Designing a nanobody against an LGFP repeat-containing protein

A binder at this site has to deal with charged, greasy and nearly bare surface all at once. The target, an LGFP repeat-containing protein from Brevibacterium, offers a stretch of strand carrying aspartate, leucine, isoleucine and glycines, with arginines in the loops nearby. The problem is to find side chains that repay the cost of stripping water from such a mixed surface. All structures here are modeled, and the effects on binding are estimates that no experiment has tested.

The target sequence, possibly one domain of the protein, is: MSGIISYSAGTGAWSIYGPIGRAWKADGWERSAARLPTSNQDCGLIRGGCYQKFEGGSMHWTQSTGAHFTQGRIQRAWRTQGYERGRLGYPTSDEYSSGANKRQNYEGGYILWSSKAGARIFYS

The starting nanobody is: QVQLVESGGGLVQAGGSLRLSCAASGFTVSSRNMYWYRQAPGKEREWVAAIMRKGGETEYADSVKGRFTISRDNAKNTVYLQMNSLKPEDTAVYYCYVYVGGNYWGQGTQVTVSA

A model of the two together, with the target as the first chain:
């Protein structure tokens, strides 16, 4: 197992490791939508989940869901639901295009977003 | 061995207040995020409040914001839920929860709010 320290004068020094670190690296490191980390991982979330904050959003991981990045309007809608603590639970997919919408799947449903309709939450 | 024991539930009229306690053993409450959930008859268990180990930041479900306050007493290793302005829809069994290498729930304490 290995990890690295991310440092910039603007964001500070933060560790990158484990499944979240691997997902961030696979997305393109600092060139990904996440950009640089702004926190260490916190693995004290419900059901053994971990998350890490980044300049562009957040990454959340559980053993069953894998690591997924949330950002922007979909993340704000997820926040209104209590993040992982609420009925939707953890993200189970990255954000993707679904017709005219952006979509992200969660343990308990999904969120759609478009500039016309805004964010809409659907429970399963 | 991790244990959580809730107490403080009871019957109260709408508009009243109760304070629930969650006595923890087998870990230190200040070292973990601590949570309150509730379950009304025929409904899924739902999150109510959280107190984070770092900085003691608190968060609440929209349905209880401004009425409920989560807190902890590290000397007593206990987490509290102060419930004010209670409504009949707050009627539920209240559970405290922690993740410490596994999922741990207390036995629950019944809160009944009469009209």
């Amino acid at each position: 197992m290995s990890g690295i320290i991310s440092y910039s004068a603007g964001t500070g020094a933060w560790s990158i490791y484990g499944p979240i670190g691997r997902a961030w690296k696979a997305d393109g490191w600092e060139r990904s939508a996440a950009r640089l980390p702004t926190s260490n991982q916190d693995c004290g979330l419900i059901r053994g989940g971990c998350y890490q904050k980044f300049e562009g959003g957040s990454m959340h991981w559980t053993q069953s869901t894998g690591a997924h990045f949330t950002q922007g309007r979909i993340q704000r809608a997820w926040r209104t639901q209590g993040y992982e603590r609420g009925r939707l639970g953890y993200p189970t997919s990255d954000e993707y295009s679904s017709g005219a919408n952006k979509r992200q799947n969660y343990e308990g449903g999904y969120i759609l977003w478009s500039s016309k309709a805004g964010a809409r939450i659907f429970y399963s | 061995q991790v244990q959580l024991v809730e107490s403080g539930g009871g019957l109260v009229q709408a508009g009243g207040s109760l304070r629930l306690s969650c006595a923890a053993s087998g870990f230190t409450v200040s070292s973990r995020n601590m949570y309150w959930y509730r379950q009304a008859p025929g409904k899924e268990r739902e999150w109510v409040a959280a107190i984070m180990r770092k900085g003691g930041e608190t968060e609440y479900a929209d349905s209880v914001k401004g009425r409920f306050t989560i807190s902890r007493d590290n000397a007593k290793n206990t987490v509290y839920l102060q419930m004010n302005s209670l409504k009949p829809e707050d009627t539920a069994v209240y559970y405290c929860y922690v993740y410490v290498g596994g999922n741990y729930w207390g036995q629950g304490t019944q809160v009944t709010v009469s009209a």

Numbering runs sequentially along each chain and follows no antibody scheme. Edited residues always belong to the binder, and the partners they touch belong to the target. Each design is made from and compared with the reference, the best design so far, which is initially the starting nanobody.

In CDR3, Y97 lies against the target's I46 and hydrogen-bonds to the R47 backbone, while Y99 rests on R47 and G48. How do Y97→R and Y99→W together change binding? They are predicted to erode it severely. The model finds no reliable pose. Arginine may be unwelcome beside R47, or tryptophan too bulky, but the pair cannot be separated.

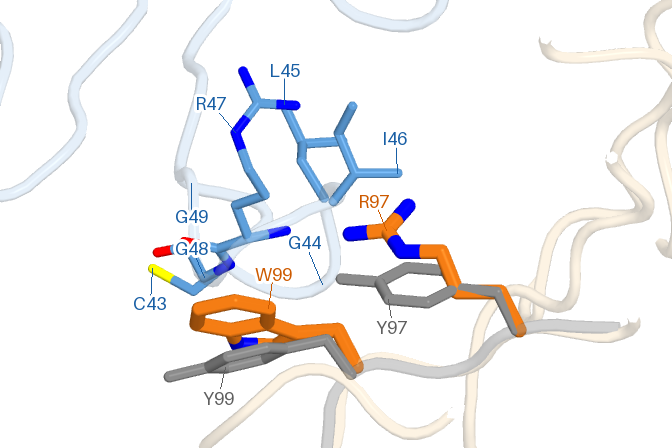
Y97→R and Y99→W are overlaid on the reference pose near target C43 to G49, with old side chains gray, new ones orange and target residues blue. Only one of the repeated predictions is pictured each time, with dashes for its possible hydrogen bonds; the discussion ignores those that don't recur across predictions.

Does Y99→R alone, replacing the ring that covers R47 and G48, gain or lose affinity? It loses a great deal of predicted affinity, and no convincing complex forms. A likely reason is that a flexible cation replaces a flat surface next to the target's own positive charge.

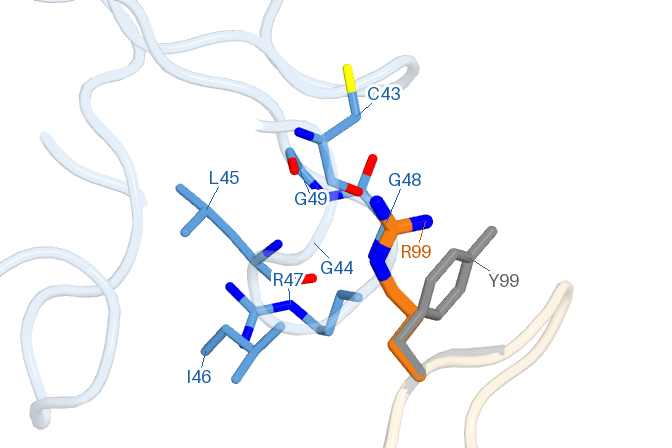
Y99→R is overlaid on the reference pose beside target I46, R47 and G48.

Y99→V puts a small hydrophobic side chain in place of that same ring on R47 and G48. Is it positive, negative or null for affinity? Strongly negative, the model suggests, with no dependable pose. Valine adds no charge, so repulsion cannot be the whole story here; the ring's reach and flat face probably matter.

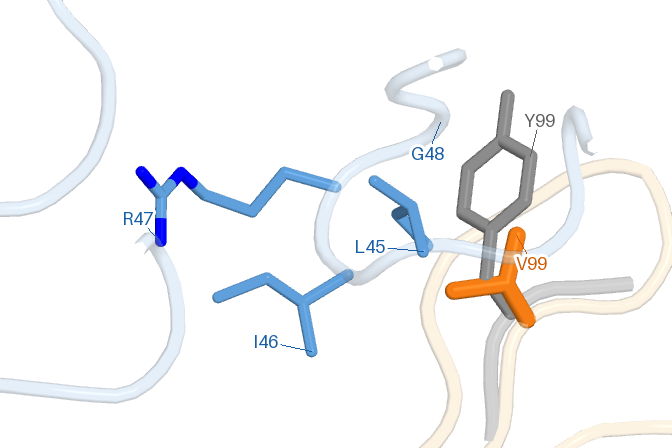
Y99→V is overlaid on the reference pose near target L45 to G48.

E59 in CDR2 leans on the target's R85 and forms a salt bridge with it, and Y97 contacts I46 and the R47 backbone. Do E59→R and Y97→L raise, lower or preserve binding? They lower predicted binding sharply, leaving the pose uncertain. One edit reverses a complementary charge and the other removes a hydrogen-bonding hydroxyl, so either could be responsible.

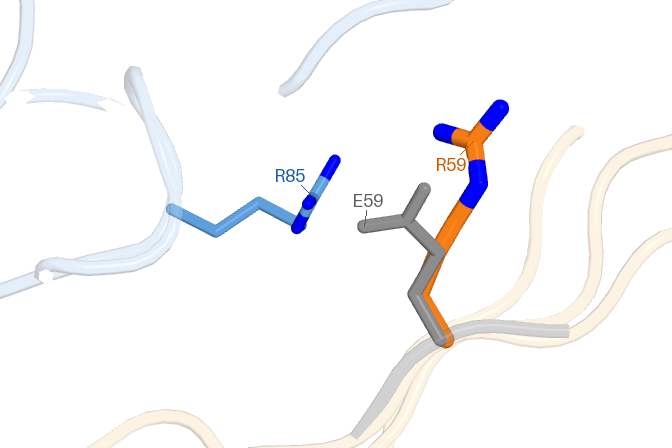
E59→R is overlaid on the reference pose beside target R85.

A50 in CDR2 only grazes R85, while Y99 covers R47 and G48. Does a design with A50→D and Y99→Q hold the target more tightly? Seemingly not; its modeled grip loosens greatly and no trustworthy pose emerges. Losing the tyrosine ring could be enough to explain this, so little is learned about the aspartate.

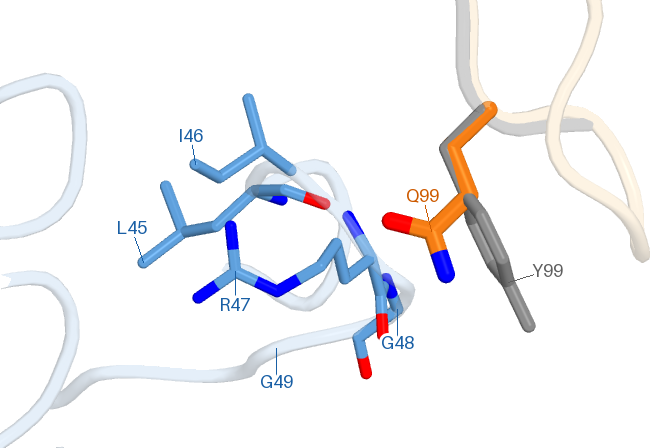
Y99→Q is overlaid on the reference pose near target L45 to G49.

N33 in CDR1 hydrogen-bonds to the backbone of the target's G44, and M52 in CDR2 has no lasting contact. Is a design with N33→H and M52→K worth pursuing? Yes, it is predicted to bind far better, and both edits enter the reference. H33 hydrogen-bonds to D42 and the C43 backbone and lies against G44 and L45, while K52 hydrogen-bonds to Y51. Histidine's polar ring and lysine's long reach appear to suit this partly polar patch, though the credit belongs to the pair.

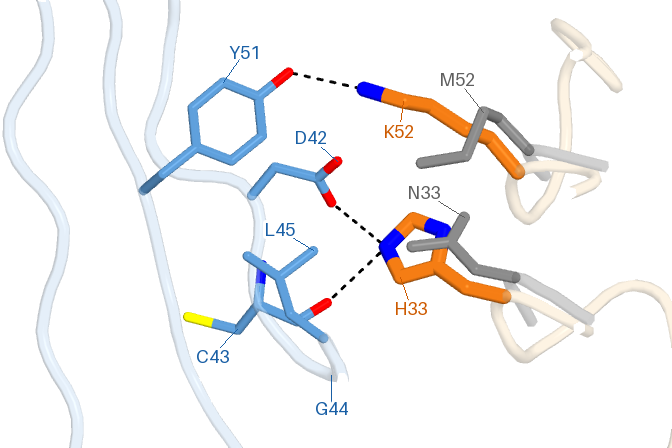
N33→H and M52→K are shown with target D42, C43, G44, L45 and Y51.

In the new reference, E59 still forms its salt bridge with R85. What does E59→L do to binding? It is expected to erode it badly, and the binder cannot be placed with confidence. Leucine could cover the arginine's carbon chain but cannot pair with its charge, which suggests that R85 needs an acidic partner.

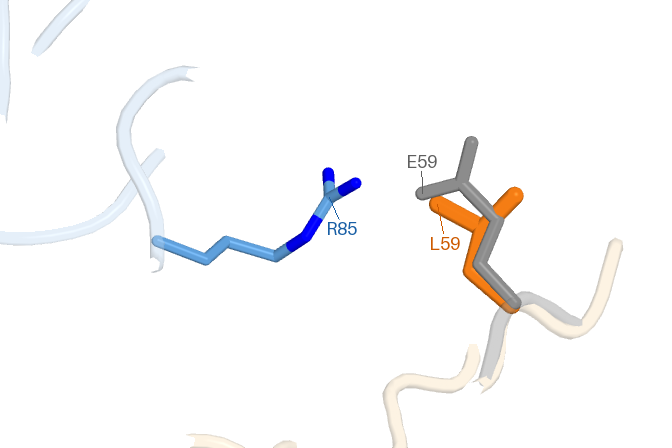
E59→L is overlaid on the reference pose beside target R85.

H33 touches the strand from D42 to L45, and Y97 meets I46 and the R47 backbone. Is affinity gained or lost with H33→W and Y97→E? Much is lost in the prediction, along with any reliable pose. Tryptophan may crowd the strand, and glutamate is a poor cover for the greasy I46; their shares are unknown.

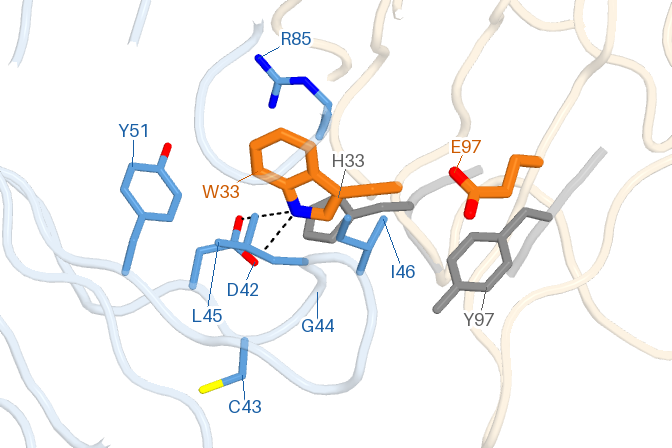
H33→W and Y97→E are shown with target D42 to I46, Y51 and R85.

Y99 and N103, both in CDR3, press against R47, with Y99 also reaching G48. How do Y99→K and N103→H rate for affinity? Very negative, most likely, as the model settles on no pose. Lysine removes the ring and brings positive charge toward R47, a plausible cause, although histidine may contribute.

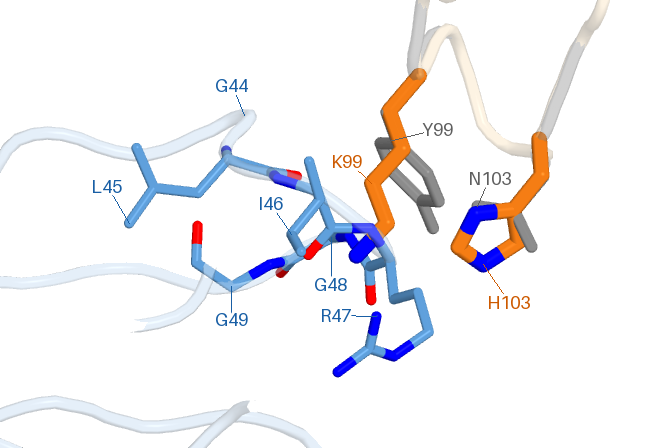
Y99→K and N103→H are overlaid on the reference pose near target G44 to G49.

R53 in CDR2 forms a salt bridge with D42, and Y99 sits on R47 and G48. Is binding raised, lowered or preserved by R53→K and Y99→S? It is lowered steeply in the model, and the pose becomes doubtful. Lysine keeps the charge while serine gives up the whole ring, making position 99 the likelier, though unproven, culprit.

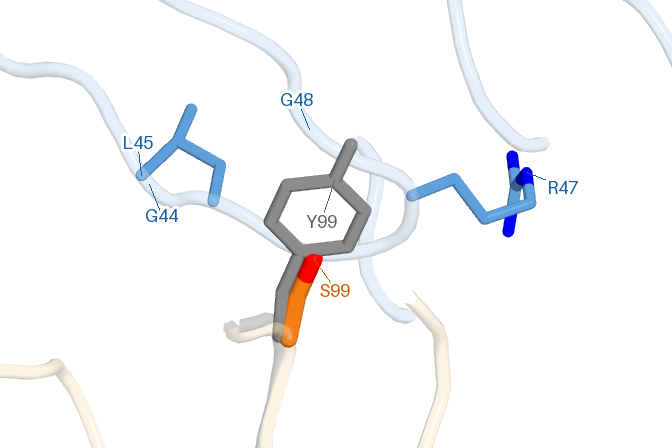
Y99→S is overlaid on the reference pose near target G44, L45, R47 and G48.

K52 hydrogen-bonds to Y51, and N103 rests against R47. Do K52→L and N103→E tighten the hold? Seemingly not; the predicted grip is far looser. E103 still touches R47, but L52 finds no steady partner. The binder's H33 also loses C43 and L45, and its framework E44 loses a salt bridge with the target's R87. Lysine may help seat the neighboring contacts, though this design does not isolate it.

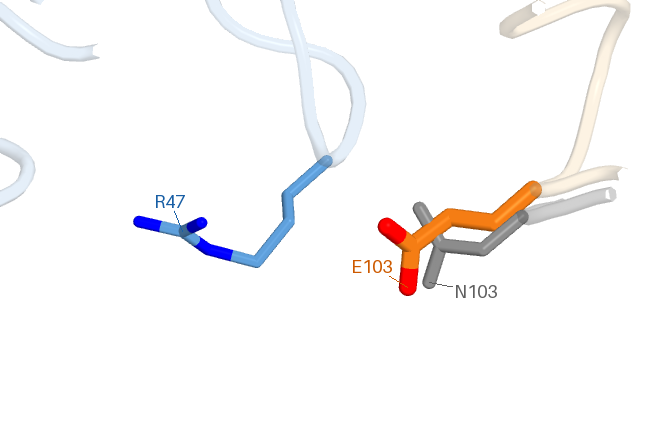
N103→E is shown beside target R47.

A50 has no steady target contact in the reference. Is A50→D alone worth pursuing? Yes, it is predicted to bind better, and it is carried into the reference. D50 lies against R85 and forms a salt bridge with it, while E59 trades its own bridge for simple packing. The binder's Y35 leaves R85 and gains a hydrogen bond to the I46 backbone, and its E44 packs against R87. Aspartate seems well placed to meet R85, so the earlier loss with A50→D and Y99→Q probably came from the glutamine.

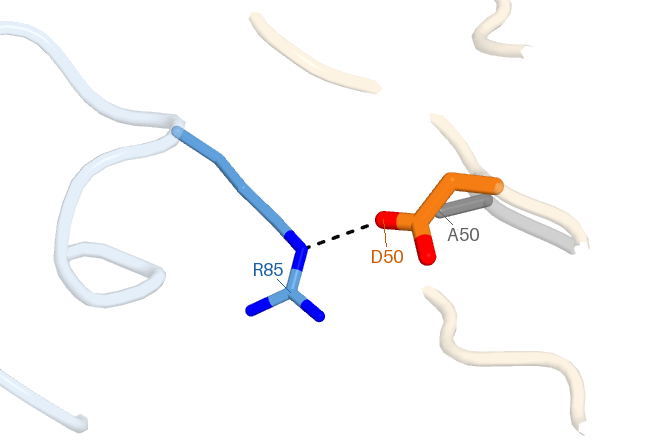
A50→D is shown beside target R85.

Y35 in CDR1 now both packs against I46 and bonds to its backbone, while Y99 covers R47 and G48. What effect do Y35→K and Y99→H have on binding? They erode it heavily in the prediction, with no credible pose. Histidine retains a ring, but lysine removes one and adds positive charge near R85. Either edit might be responsible.

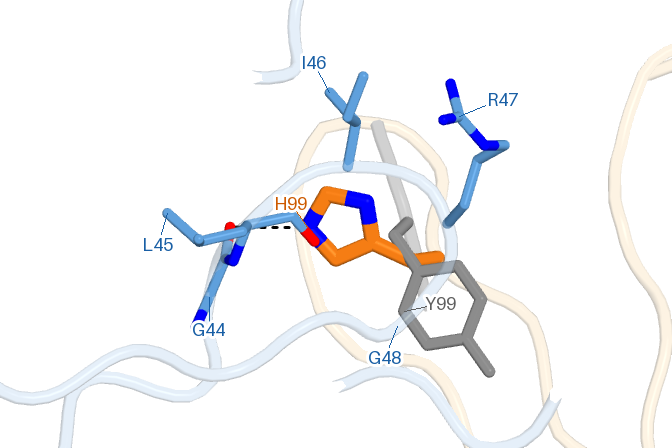
Y99→H is shown with target G44 to G48.

H33 spans D42 to L45, and in this reference K52 forms a salt bridge with D42 as well as bonding to Y51. Does restoring the starting residues, with H33→N and K52→M, gain or lose affinity? Predicted affinity falls a long way. N33 hydrogen-bonds to D42 and the G44 backbone but misses C43 and L45, and M52 only brushes the target. Backbone bonds from the binder's Y35 to I46 and its Y37 to R85 also vanish. The histidine and lysine pair evidently still matters with D50 present.

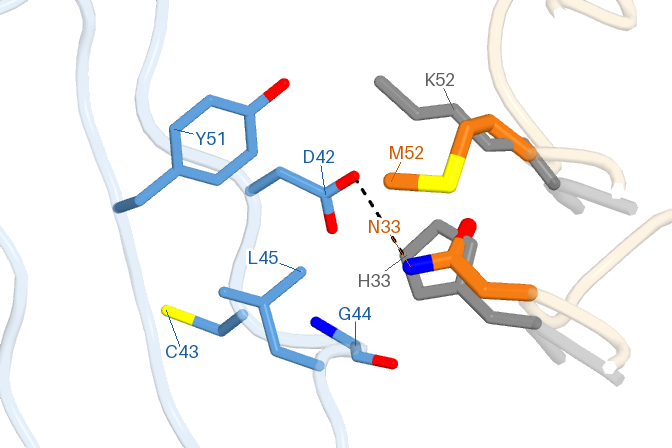
H33→N and K52→M are shown with target D42, C43, G44, L45 and Y51.

K52 and R53 both form salt bridges with D42, and K52 also reaches Y51. Are K52→L and R53→K positive, negative or null for affinity? Deeply negative, by the model's estimate. L52 hardly reaches D42, and K53 bonds to the C43 backbone instead. Both salt bridges are gone, which probably explains the loss and suggests that keeping a charge does not guarantee keeping its partner.

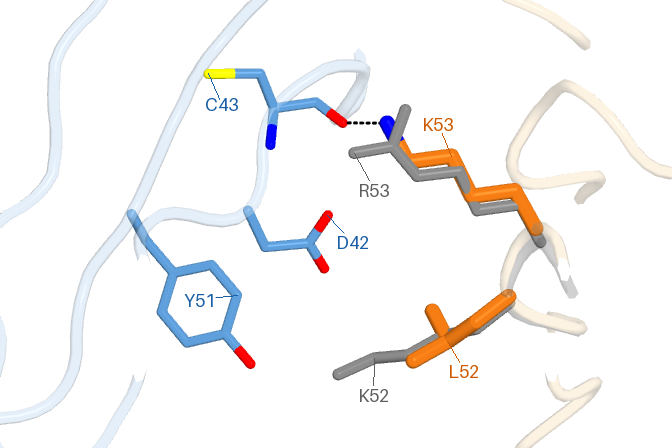
K52→L and R53→K are shown with target D42, C43 and Y51.

Y35 holds I46 by packing and a backbone bond, and N103 touches R47. Do Y35→R and N103→D raise, lower or preserve binding? They lower computed binding greatly. R35 still touches I46 and forms a salt bridge with E84, but it loses the backbone bond and sits close to the like-charged R85. D103 keeps contact with R47 and bonds to its backbone. Elsewhere, E59 regains its bridge to R85, while K52 loses its bridge to D42 and H33 leaves L45. The new pairings apparently cannot offset the repulsion and lost contacts.

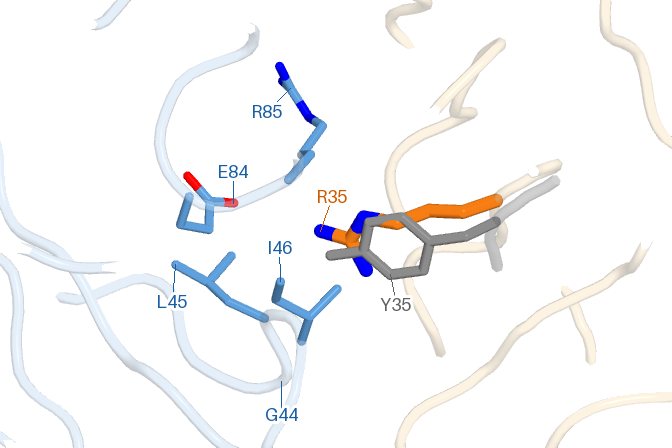
Y35→R is shown with target G44, L45, I46, E84 and R85.

R53 pairs with D42, and Y99 lies over R47 and G48. Does the design with R53→H and Y99→H hold on more tightly? Seemingly not; its modeled grip loosens, though less than in the earlier losses. H99 keeps both of tyrosine's contacts, supporting the idea that a modest ring fits there. H53 barely reaches D42 and C43, and H33 loses its C43 bond. The missing salt bridge is a plausible cause, but H99 may share the cost.

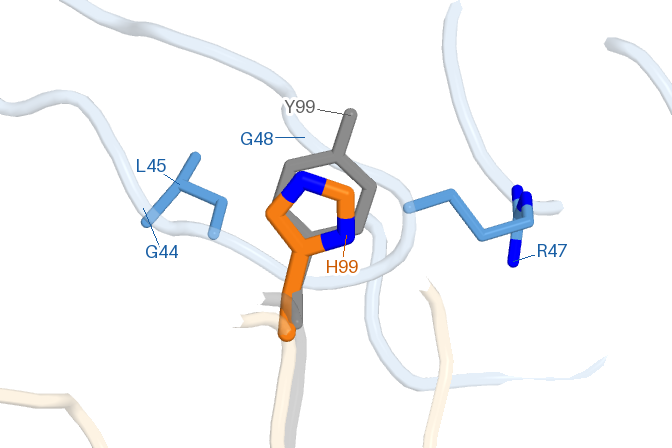
Y99→H is shown with target G44, L45, R47 and G48.

K52 links D42 and Y51, while N103 sits against R47. Is a design with K52→S and N103→R worth pursuing? No, it is predicted to bind far worse, and its pose is unresolved. Serine is probably too short to replace lysine, and arginine would face the target's R47; either could do the damage.

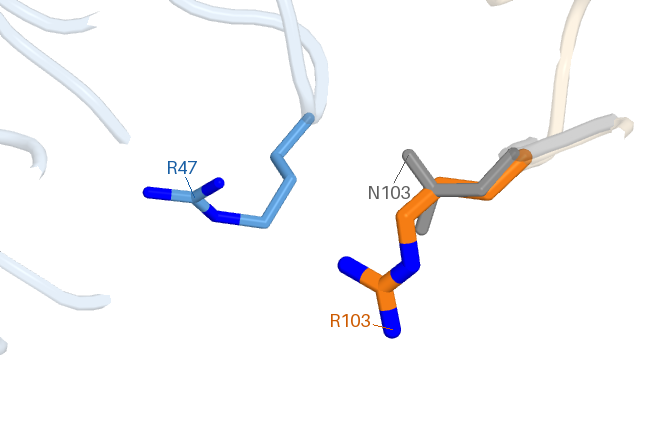
N103→R is overlaid on the reference pose beside target R47.

N103→D alone gives a negative charge to the residue resting against R47. How does it change binding? It leaves predicted binding about as it is, so the reference keeps N103. D103 touches R47 without forming a salt bridge, which may be why the charge earns nothing. This also points to Y35→R as the main source of the loss when those two edits came together.

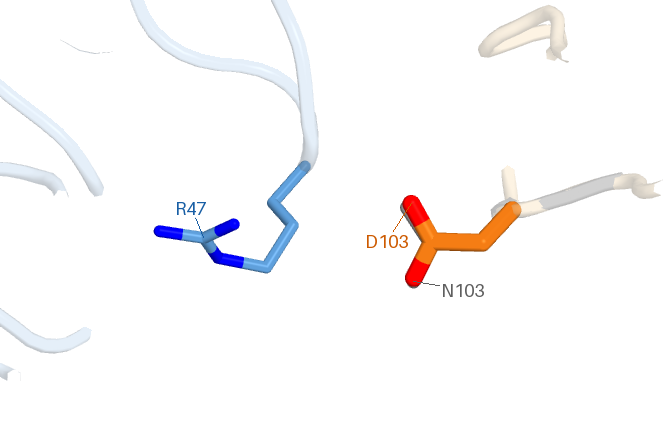
N103→D is shown beside target R47.

The best design overall carries N33→H, A50→D and M52→K. It is predicted to bind far better than the starting nanobody, although its modeled interface is only moderately confident.

Its sequence is: QVQLVESGGGLVQAGGSLRLSCAASGFTVSSRHMYWYRQAPGKEREWVADIKRKGGETEYADSVKGRFTISRDNAKNTVYLQMNSLKPEDTAVYYCYVYVGGNYWGQGTQVTVSA

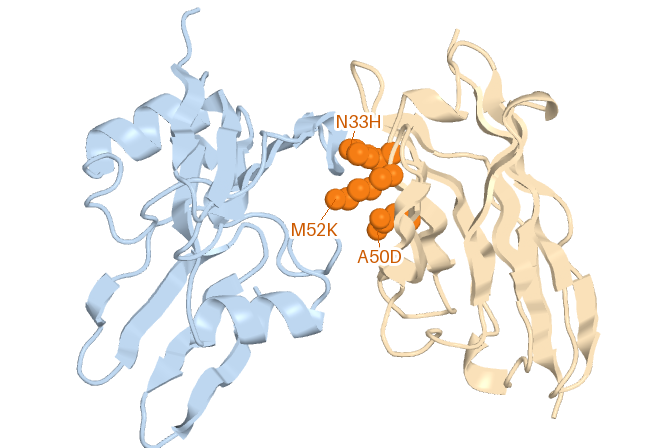
The final complex has the target in pale blue and the binder in pale orange, with side chains that differ from the start as orange spheres.

The predictions favor a binder that matches each part of this site separately. Around the target's D42 and Y51, they favor long cations, K52 and R53, alongside H33, whose compact polar ring both bonds to and covers the strand. Over I46, R47 and G48, they favor tyrosines at binder positions 35, 97 and 99, with the first two also bonding to target backbone. The evidence is firmest for Y99, since the other two were never edited alone.

At the target's R85, the predictions favor acids at binder positions 50 and 59. The binder's framework adds unedited contacts, with W47 against G82 and R85, Y37 bonded to the R85 backbone and E44 paired with R87. Position 103 accepts asparagine or aspartate about equally. The changes to avoid, on these estimates, are replacing the tyrosines with side chains that lack a ring, removing the charged partners of D42 or R85, and placing new positive charge beside the target's R47 or R85.